Nanobody substitutions against an isochorismatase-like protein

The target is an isochorismatase-like domain-containing protein from Actinomycetes.

Target sequence: MSANPVLAGLDGSGALLVVDVQRSFGDPAYLAGYGLDDAASDALVTAIDTIAALVEVARNAELPVVWIELASDPQQPWGSSNWLHGGDPTVMSADEPCIVGTPGADWYGVTPLPGDTRVAKKHYSGFHQTDLDARLREEGIDWVIVAGLTTECCVAATATDAMQNGFPVLIATDATAAYDVRIHTNALEQLALSVARLTTTSELAEALQSTRTESERESTHA

Starting nanobody, numbered sequentially rather than by an antibody scheme: QVQLVESGGGLVQPGGSLRLSCAASGFTFIVHAMNWVRQPPGKGLEWVSGISPIGLRIVYADSVEGRFTIIRDNDKKMVYLQMTSLKTEDTAVYYCAKDTGDGGSLFKGNYDHEGQGTQVTVSS

This is the structural model for those sequences.
Amino acid sequence: MSANPVLAGLDGSGALLVVDVQRSFGDPAYLAGYGLDDAASDALVTAIDTIAALVEVARNAELPVVWIELASDPQQPWGSSNWLHGGDPTVMSADEPCIVGTPGADWYGVTPLPGDTRVAKKHYSGFHQTDLDARLREEGIDWVIVAGLTTECCVAATATDAMQNGFPVLIATDATAAYDVRIHTNALEQLALSVARLTTTSELAEALQSTRTESERESTHA
Amino acid sequence: QVQLVESGGGLVQPGGSLRLSCAASGFTFIVHAMNWVRQPPGKGLEWVSGISPIGLRIVYADSVEGRFTIIRDNDKKMVYLQMTSLKTEDTAVYYCAKDTGDGGSLFKGNYDHEGQGTQVTVSS
């Protein structure tokens, strides 16, 4: 049992879920149409840097890293999204993010390692119409940390589905961003209400190092 | 406990160069932004430069931009400040500092220096 309040009440094994840290969502060259002001642009670059650091923390703590990626398919347009953004529900826009096989789908600021679990999605949540839940169960994962882009959209949707599927959820508030700082803050407040425990990457790093030290001590007594 | 050990200071002529080093221990270095701050003679601390945890964001004070370069080596838990085109107004004790780790601003705030600092004196 962890004495650190960050991990209080969490049993078993955790995983880090990294959501949509891809060029279409993180590279400034792809974001001109989103209207980021300087504060939001700074927060985005900082968050991607922090996500990369959190991945290294997870590796050092032997926490599996699970990569969730948007894989838009021109042959499978998302009608309700197309409708919402003023498009024909039956036709995918050429501006759709993360179209499979284009540079926009590439990882940005982060890179999966061989052997990491990767889950491709076509919607907001990493759980929606994917095998993520089954993959987490097969790997013996009992709780999750959710990081990535954006806070109010794919991160929030993924965290909410994880909680509803029975996974305790942590969110490192500095390892996610939105394209508006107020939207980011509001999304975190909503998530803290009924979905996730909020923490920081620094607090997680300390908590995970403490847990590793206890595990190593138990191994030497066996 | 947090330990930051600065070195590399010295006496140089205007226009000269120095490289400052900071060895870090006692905390999870990779998740903290690192900063250089300095204290000129008879003045308070002023922020010089900062570098985000993986180095994707680097920021400089206007007074040093183009002359100073901040570098970090996460494997060795080191931060460096490469200073060139030094001016007499760069004379100060230089400290490295970590961010607060509270999820807020990485590069601004109260700077409690952790070490003794390293003296840089720029004089003819």

All structures and binding outcomes described here are computed predictions, not measurements.

1. With I54Q, predicted affinity is higher than for the starting design. In the binder's CDR2 loop, both residues lie against D49, A52 and A53 on a target helix and make a backbone hydrogen bond to D49. The unchanged contacts do not explain the gain, though an amide may suit the nearby carboxylate better than a hydrocarbon does. This mutant becomes the template for further substitutions.

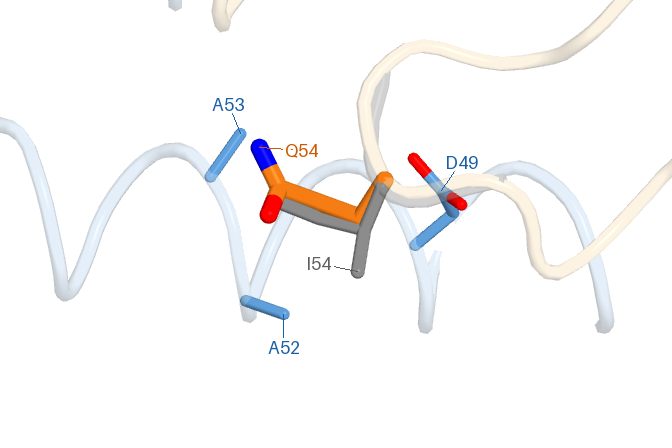
I54Q beside target D49, A52 and A53, with the old side chain gray, the new one orange and target residues blue. Here and below, any dashes link polar atoms that lie close in one sampled model; the text follows the consensus of the predictions, so the two can differ.

2. P53N+L56S scores far below the template. Binder P53 only grazes target D49 and A53, while L56 rests on target I48 and D49 and hydrogen-bonds to D49 through its backbone. The mutant cannot be placed reliably. Losing proline may loosen CDR2, and serine offers little of leucine's nonpolar surface, but the two effects cannot be separated.

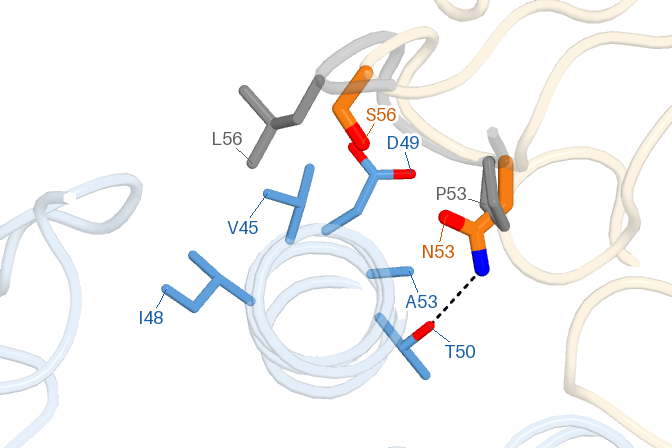
P53N+L56S with target V45, I48, D49, T50 and A53.

3. Q54N+L106H is a much poorer predicted binder. In the template, Q54 meets target D49, A52 and A53, and L106 in CDR3 touches target T46; the mutant has no dependable binding geometry. Either the shorter amide or the polar ring replacing leucine could be responsible.

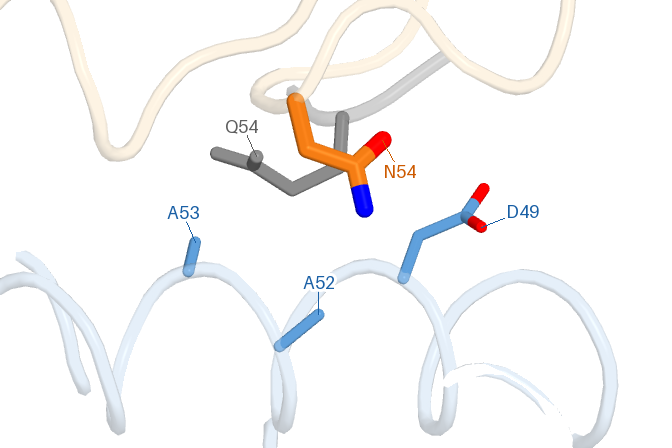
Q54N with target D49, A52 and A53.

4. I30K is predicted to weaken binding greatly. Binder I30, in CDR1, leans on target E56, so lysine might seem a natural salt-bridge partner, yet no convincing complex emerges. The position probably needs compact nonpolar contact more than a complementary charge.

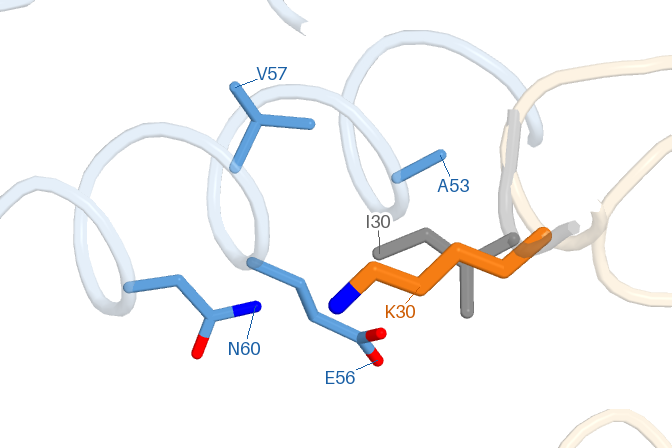
I30K with target A53, E56, V57 and N60.

5. For G55R+L106W, the predicted effect is positive. Binder R55 keeps glycine's backbone hydrogen bond to target D49 without adding a salt bridge. W106 spans target T46 and D49, where leucine reached only T46. Elsewhere, binder I30 picks up target V57, and binder S52 loses its packing against D49. The broader ring or a less flexible CDR2 might help, but neither is tested alone here. Both substitutions enter the template.

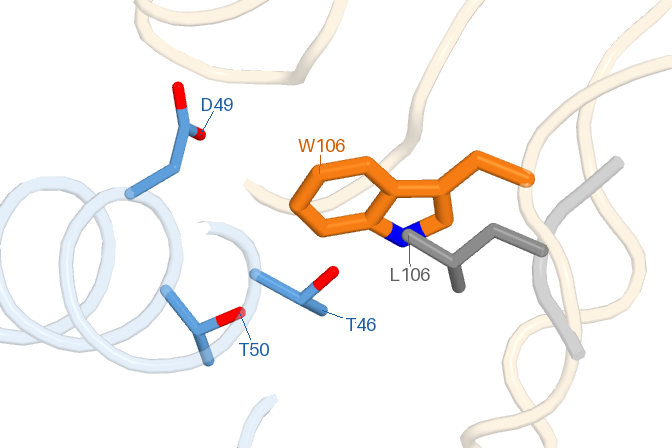
L106W with target T46, D49 and T50.

6. R57Q+G101D has lower predicted affinity than the template. Binder Q57 touches target V45 just as arginine does. In CDR3, G101 brushes target S202, whereas D101 finds no lasting partner. These small differences explain little, but removing a positive charge and adding a negative one may be unfavorable against such an acidic surface.

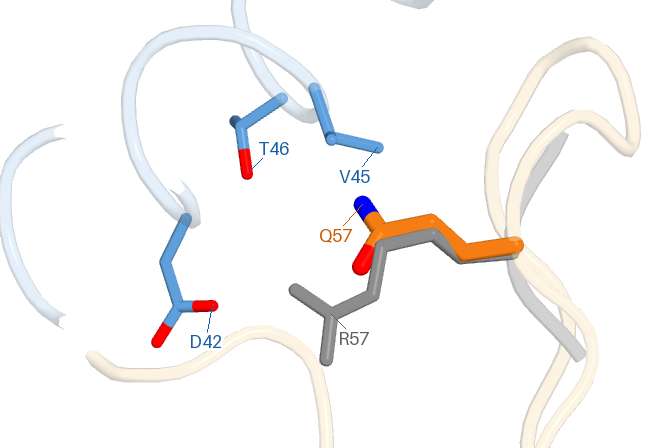
R57Q with target D42, V45 and T46.

7. The predicted effect of Q54K is strongly negative. Lysine retains glutamine's contacts with target D49, A52 and A53 and adds a salt bridge to target E56, while binder H32 gains a hydrogen bond to target S202. The contacts do not account for the loss, a reminder that an extra salt bridge need not improve a design.

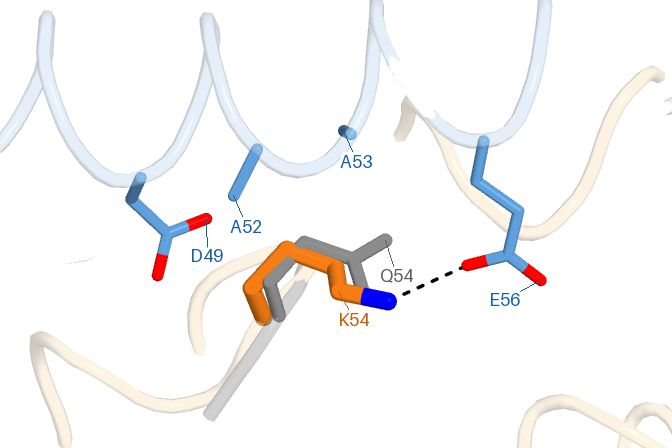
Q54K with target D49, A52, A53 and E56.

8. V31F+R57V scores far below the template. Binder V31 nestles against T201, S202 and A205 on a second target helix, and binder R57 lies along target V45. The mutant has no trustworthy placement. Phenylalanine may be too bulky for its site, or valine may lack the reach and charge that arginine supplies.

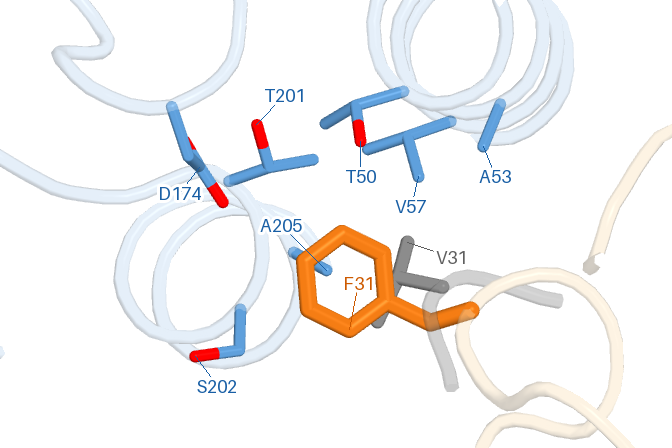
V31F with surrounding target residues, including A53, V57, T201, S202 and A205.

9. Q54H makes a much poorer predicted binder. Histidine preserves the backbone hydrogen bond to target D49 and the contact with A52, but trades packing on target D49 and A53 for packing and a hydrogen bond at target E56. As with lysine, reaching that glutamate brings no net benefit, and the rigid ring may follow the helix less well than glutamine.

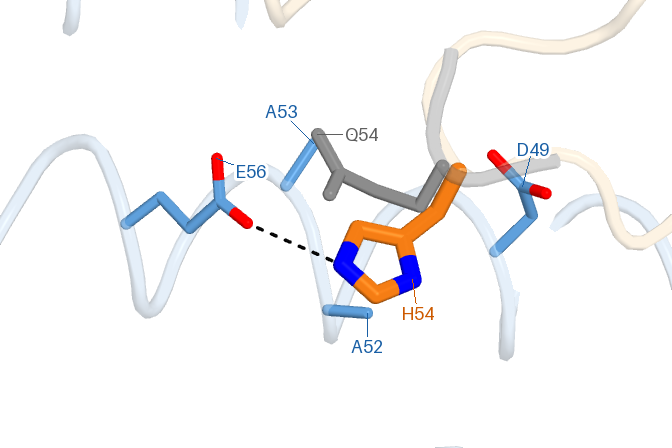
Q54H with target D49, A52, A53 and E56.

10. Q54Y is predicted to weaken binding, though less severely than lysine or histidine. Tyrosine keeps the backbone hydrogen bond to target D49, but its packing shifts from target D49, A52 and A53 to A52, A53 and E56. Binder I30 also loses target V57. Glutamine stays, perhaps because it is at once neutral, polar and flexible.

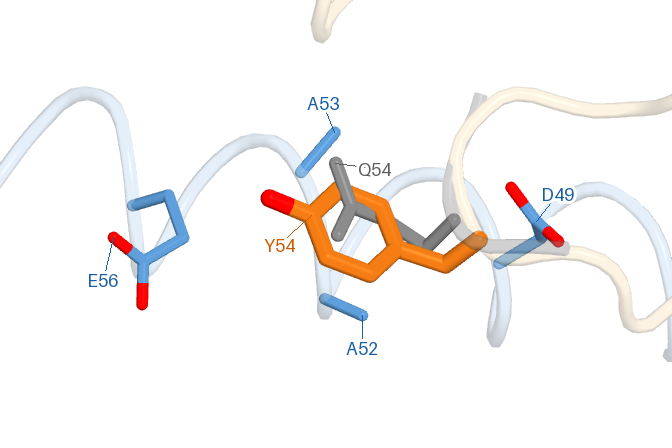
Q54Y with target D49, A52, A53 and E56.

11. R55H leaves predicted affinity essentially unchanged. Both binder residues hydrogen-bond to target D49 through the backbone, which suggests that arginine's charge matters little here. The template keeps R55.

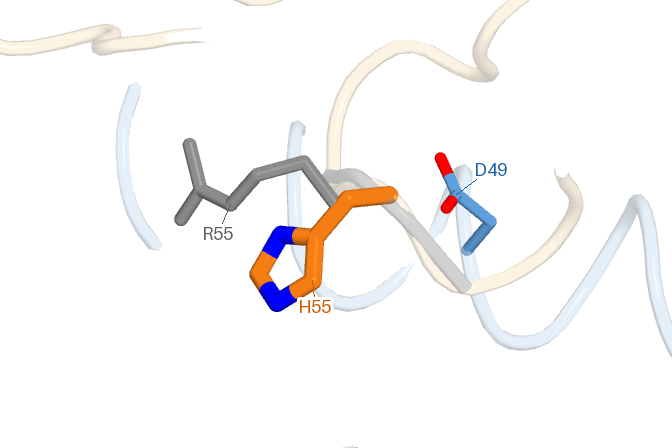
R55H beside target D49.

12. T28V+H32Y is predicted to strengthen binding. Binder T28 touches target A205 and hydrogen-bonds to Q209; valine gives up that bond but lies against A205, E206 and Q209 and makes a backbone hydrogen bond to E206. Binder H32 only skims target S202, whereas tyrosine settles against it and hydrogen-bonds to E206. CDR1 thus appears to engage this helix more fully, although the credit cannot be divided. Both substitutions are carried forward.

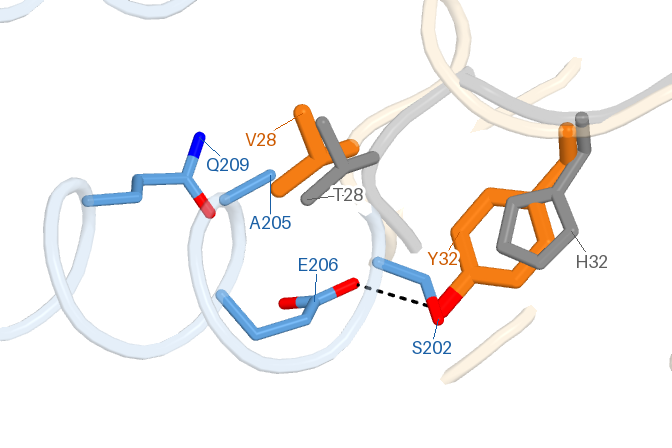
T28V+H32Y with target S202, A205, E206 and Q209.

13. With S52F+W106M, predicted affinity is much lower. Binder S52 hydrogen-bonds to target D49, and phenylalanine replaces that bond with packing on T46 and D49. Methionine holds neither of tryptophan's contacts with those same target residues. Binder R57 gains packing and a salt bridge with target D42, which evidently does not compensate. The lost hydroxyl, the lost indole or both may be to blame.

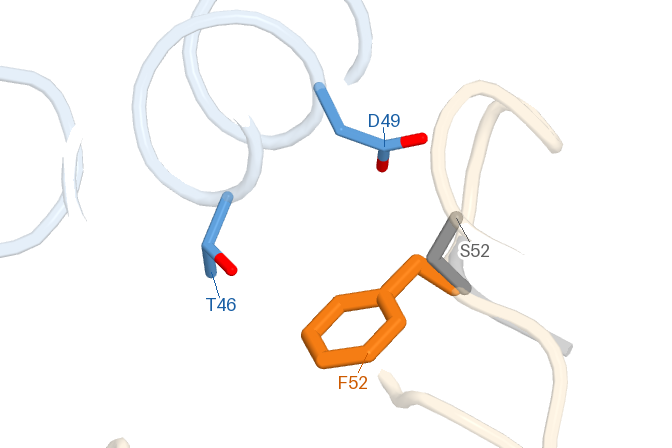
S52F with target T46 and D49.

14. V28S+S52K has a strongly negative predicted effect. In the template, V28 covers target A205, E206 and Q209, and S52 bonds to target D49; the mutant's orientation is too uncertain to assign contacts. Serine offers less nonpolar surface at position 28, and lysine may be too long for position 52 despite a charge that complements D49.

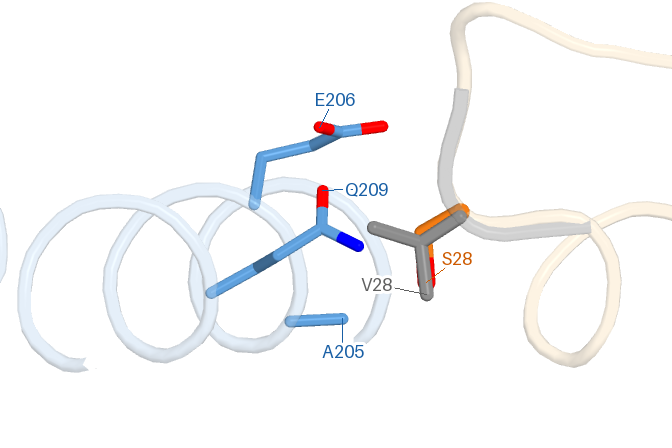
V28S laid onto the template's pose, with target A205, E206 and Q209.

15. W106L scores about level with the template. The restored leucine touches target T46 but not D49, while binder S52 regains packing on D49 and binder R57 gains it on target D42 and T46. These neighbors may make up for the smaller side chain. Tryptophan therefore looks dispensable in this background, though it remains in the template.

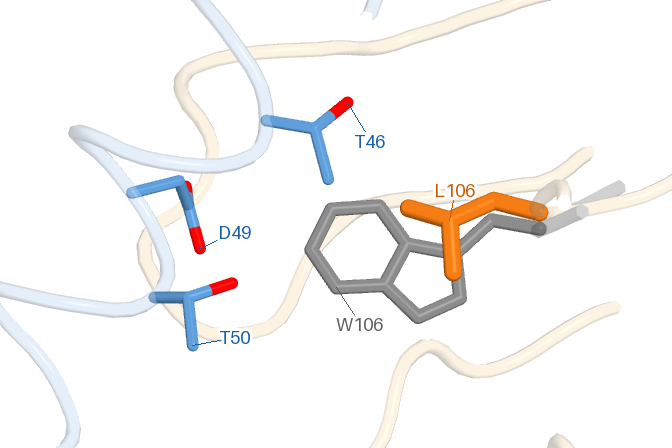
W106L with target T46, D49 and T50.

16. I30V+S52R is a far poorer predicted binder. Binder I30 normally rests on target E56 and V57, with S52 bonded to target D49, but this mutant yields no reliable complex. Valine may fall short of its partners, and arginine may crowd CDR2. Every large residue tried at position 52 accompanies a steep drop, although always alongside a second substitution.

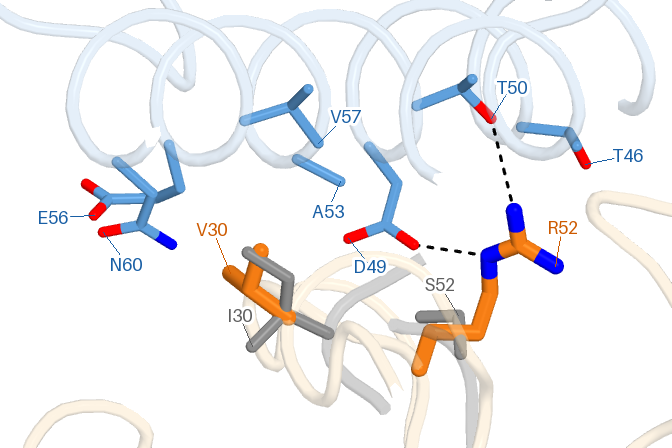
I30V+S52R with target residues including T46, D49, E56 and V57.

17. R55Y+D102L scores below the template. Tyrosine maintains the backbone hydrogen bond to target D49. In CDR3, leucine sits against the target loop residue T200, which aspartate scarcely reaches. The contacts give no clear reason for the decline, and neither substitution is kept.

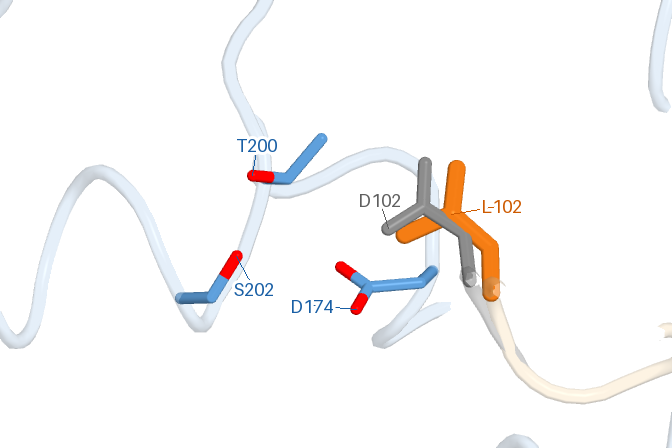
D102L with target D174, T200 and S202.

The best design overall is mutant 12, which carries T28V+H32Y+I54Q+G55R+L106W. Its predicted affinity is far higher than that of the starting nanobody, and its interface is modelled with moderate confidence.

Final sequence: QVQLVESGGGLVQPGGSLRLSCAASGFVFIVYAMNWVRQPPGKGLEWVSGISPQRLRIVYADSVEGRFTIIRDNDKKMVYLQMTSLKTEDTAVYYCAKDTGDGGSWFKGNYDHEGQGTQVTVSS

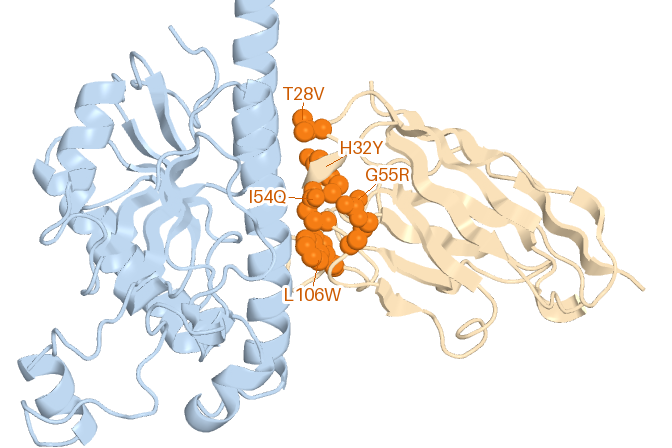
The final complex, with the target pale blue, the binder pale orange and side chains that differ from the start as orange spheres.

The predictions favor a binder that engages two helical stretches of the target. On the first, target D49 is the hub, hydrogen-bonding to binder S52 and, through backbone bonds, to positions 54, 55 and 56. Glutamine is the preferred residue at 54, and a small hydroxyl side chain appears to suit 52. Binder L56 and R57 cover target I48 and V45. Position 55 accepts arginine or histidine, and 106 accepts tryptophan or leucine against target T46. Further along, binder position 30 favors nonpolar isoleucine against target E56 and V57.

On the second stretch, target T201 to Q209, the favored arrangement has valines at binder positions 28 and 31, with tyrosine at 32 reaching target E206.

The predictions argue against lysine at binder position 30 or 54, despite the nearby glutamate, and against histidine or tyrosine at 54. Less certainly, because the evidence comes from paired substitutions, they also disfavor bulk at 31 or 52, replacing P53 and L56 with small polar residues, and making the binder more negative.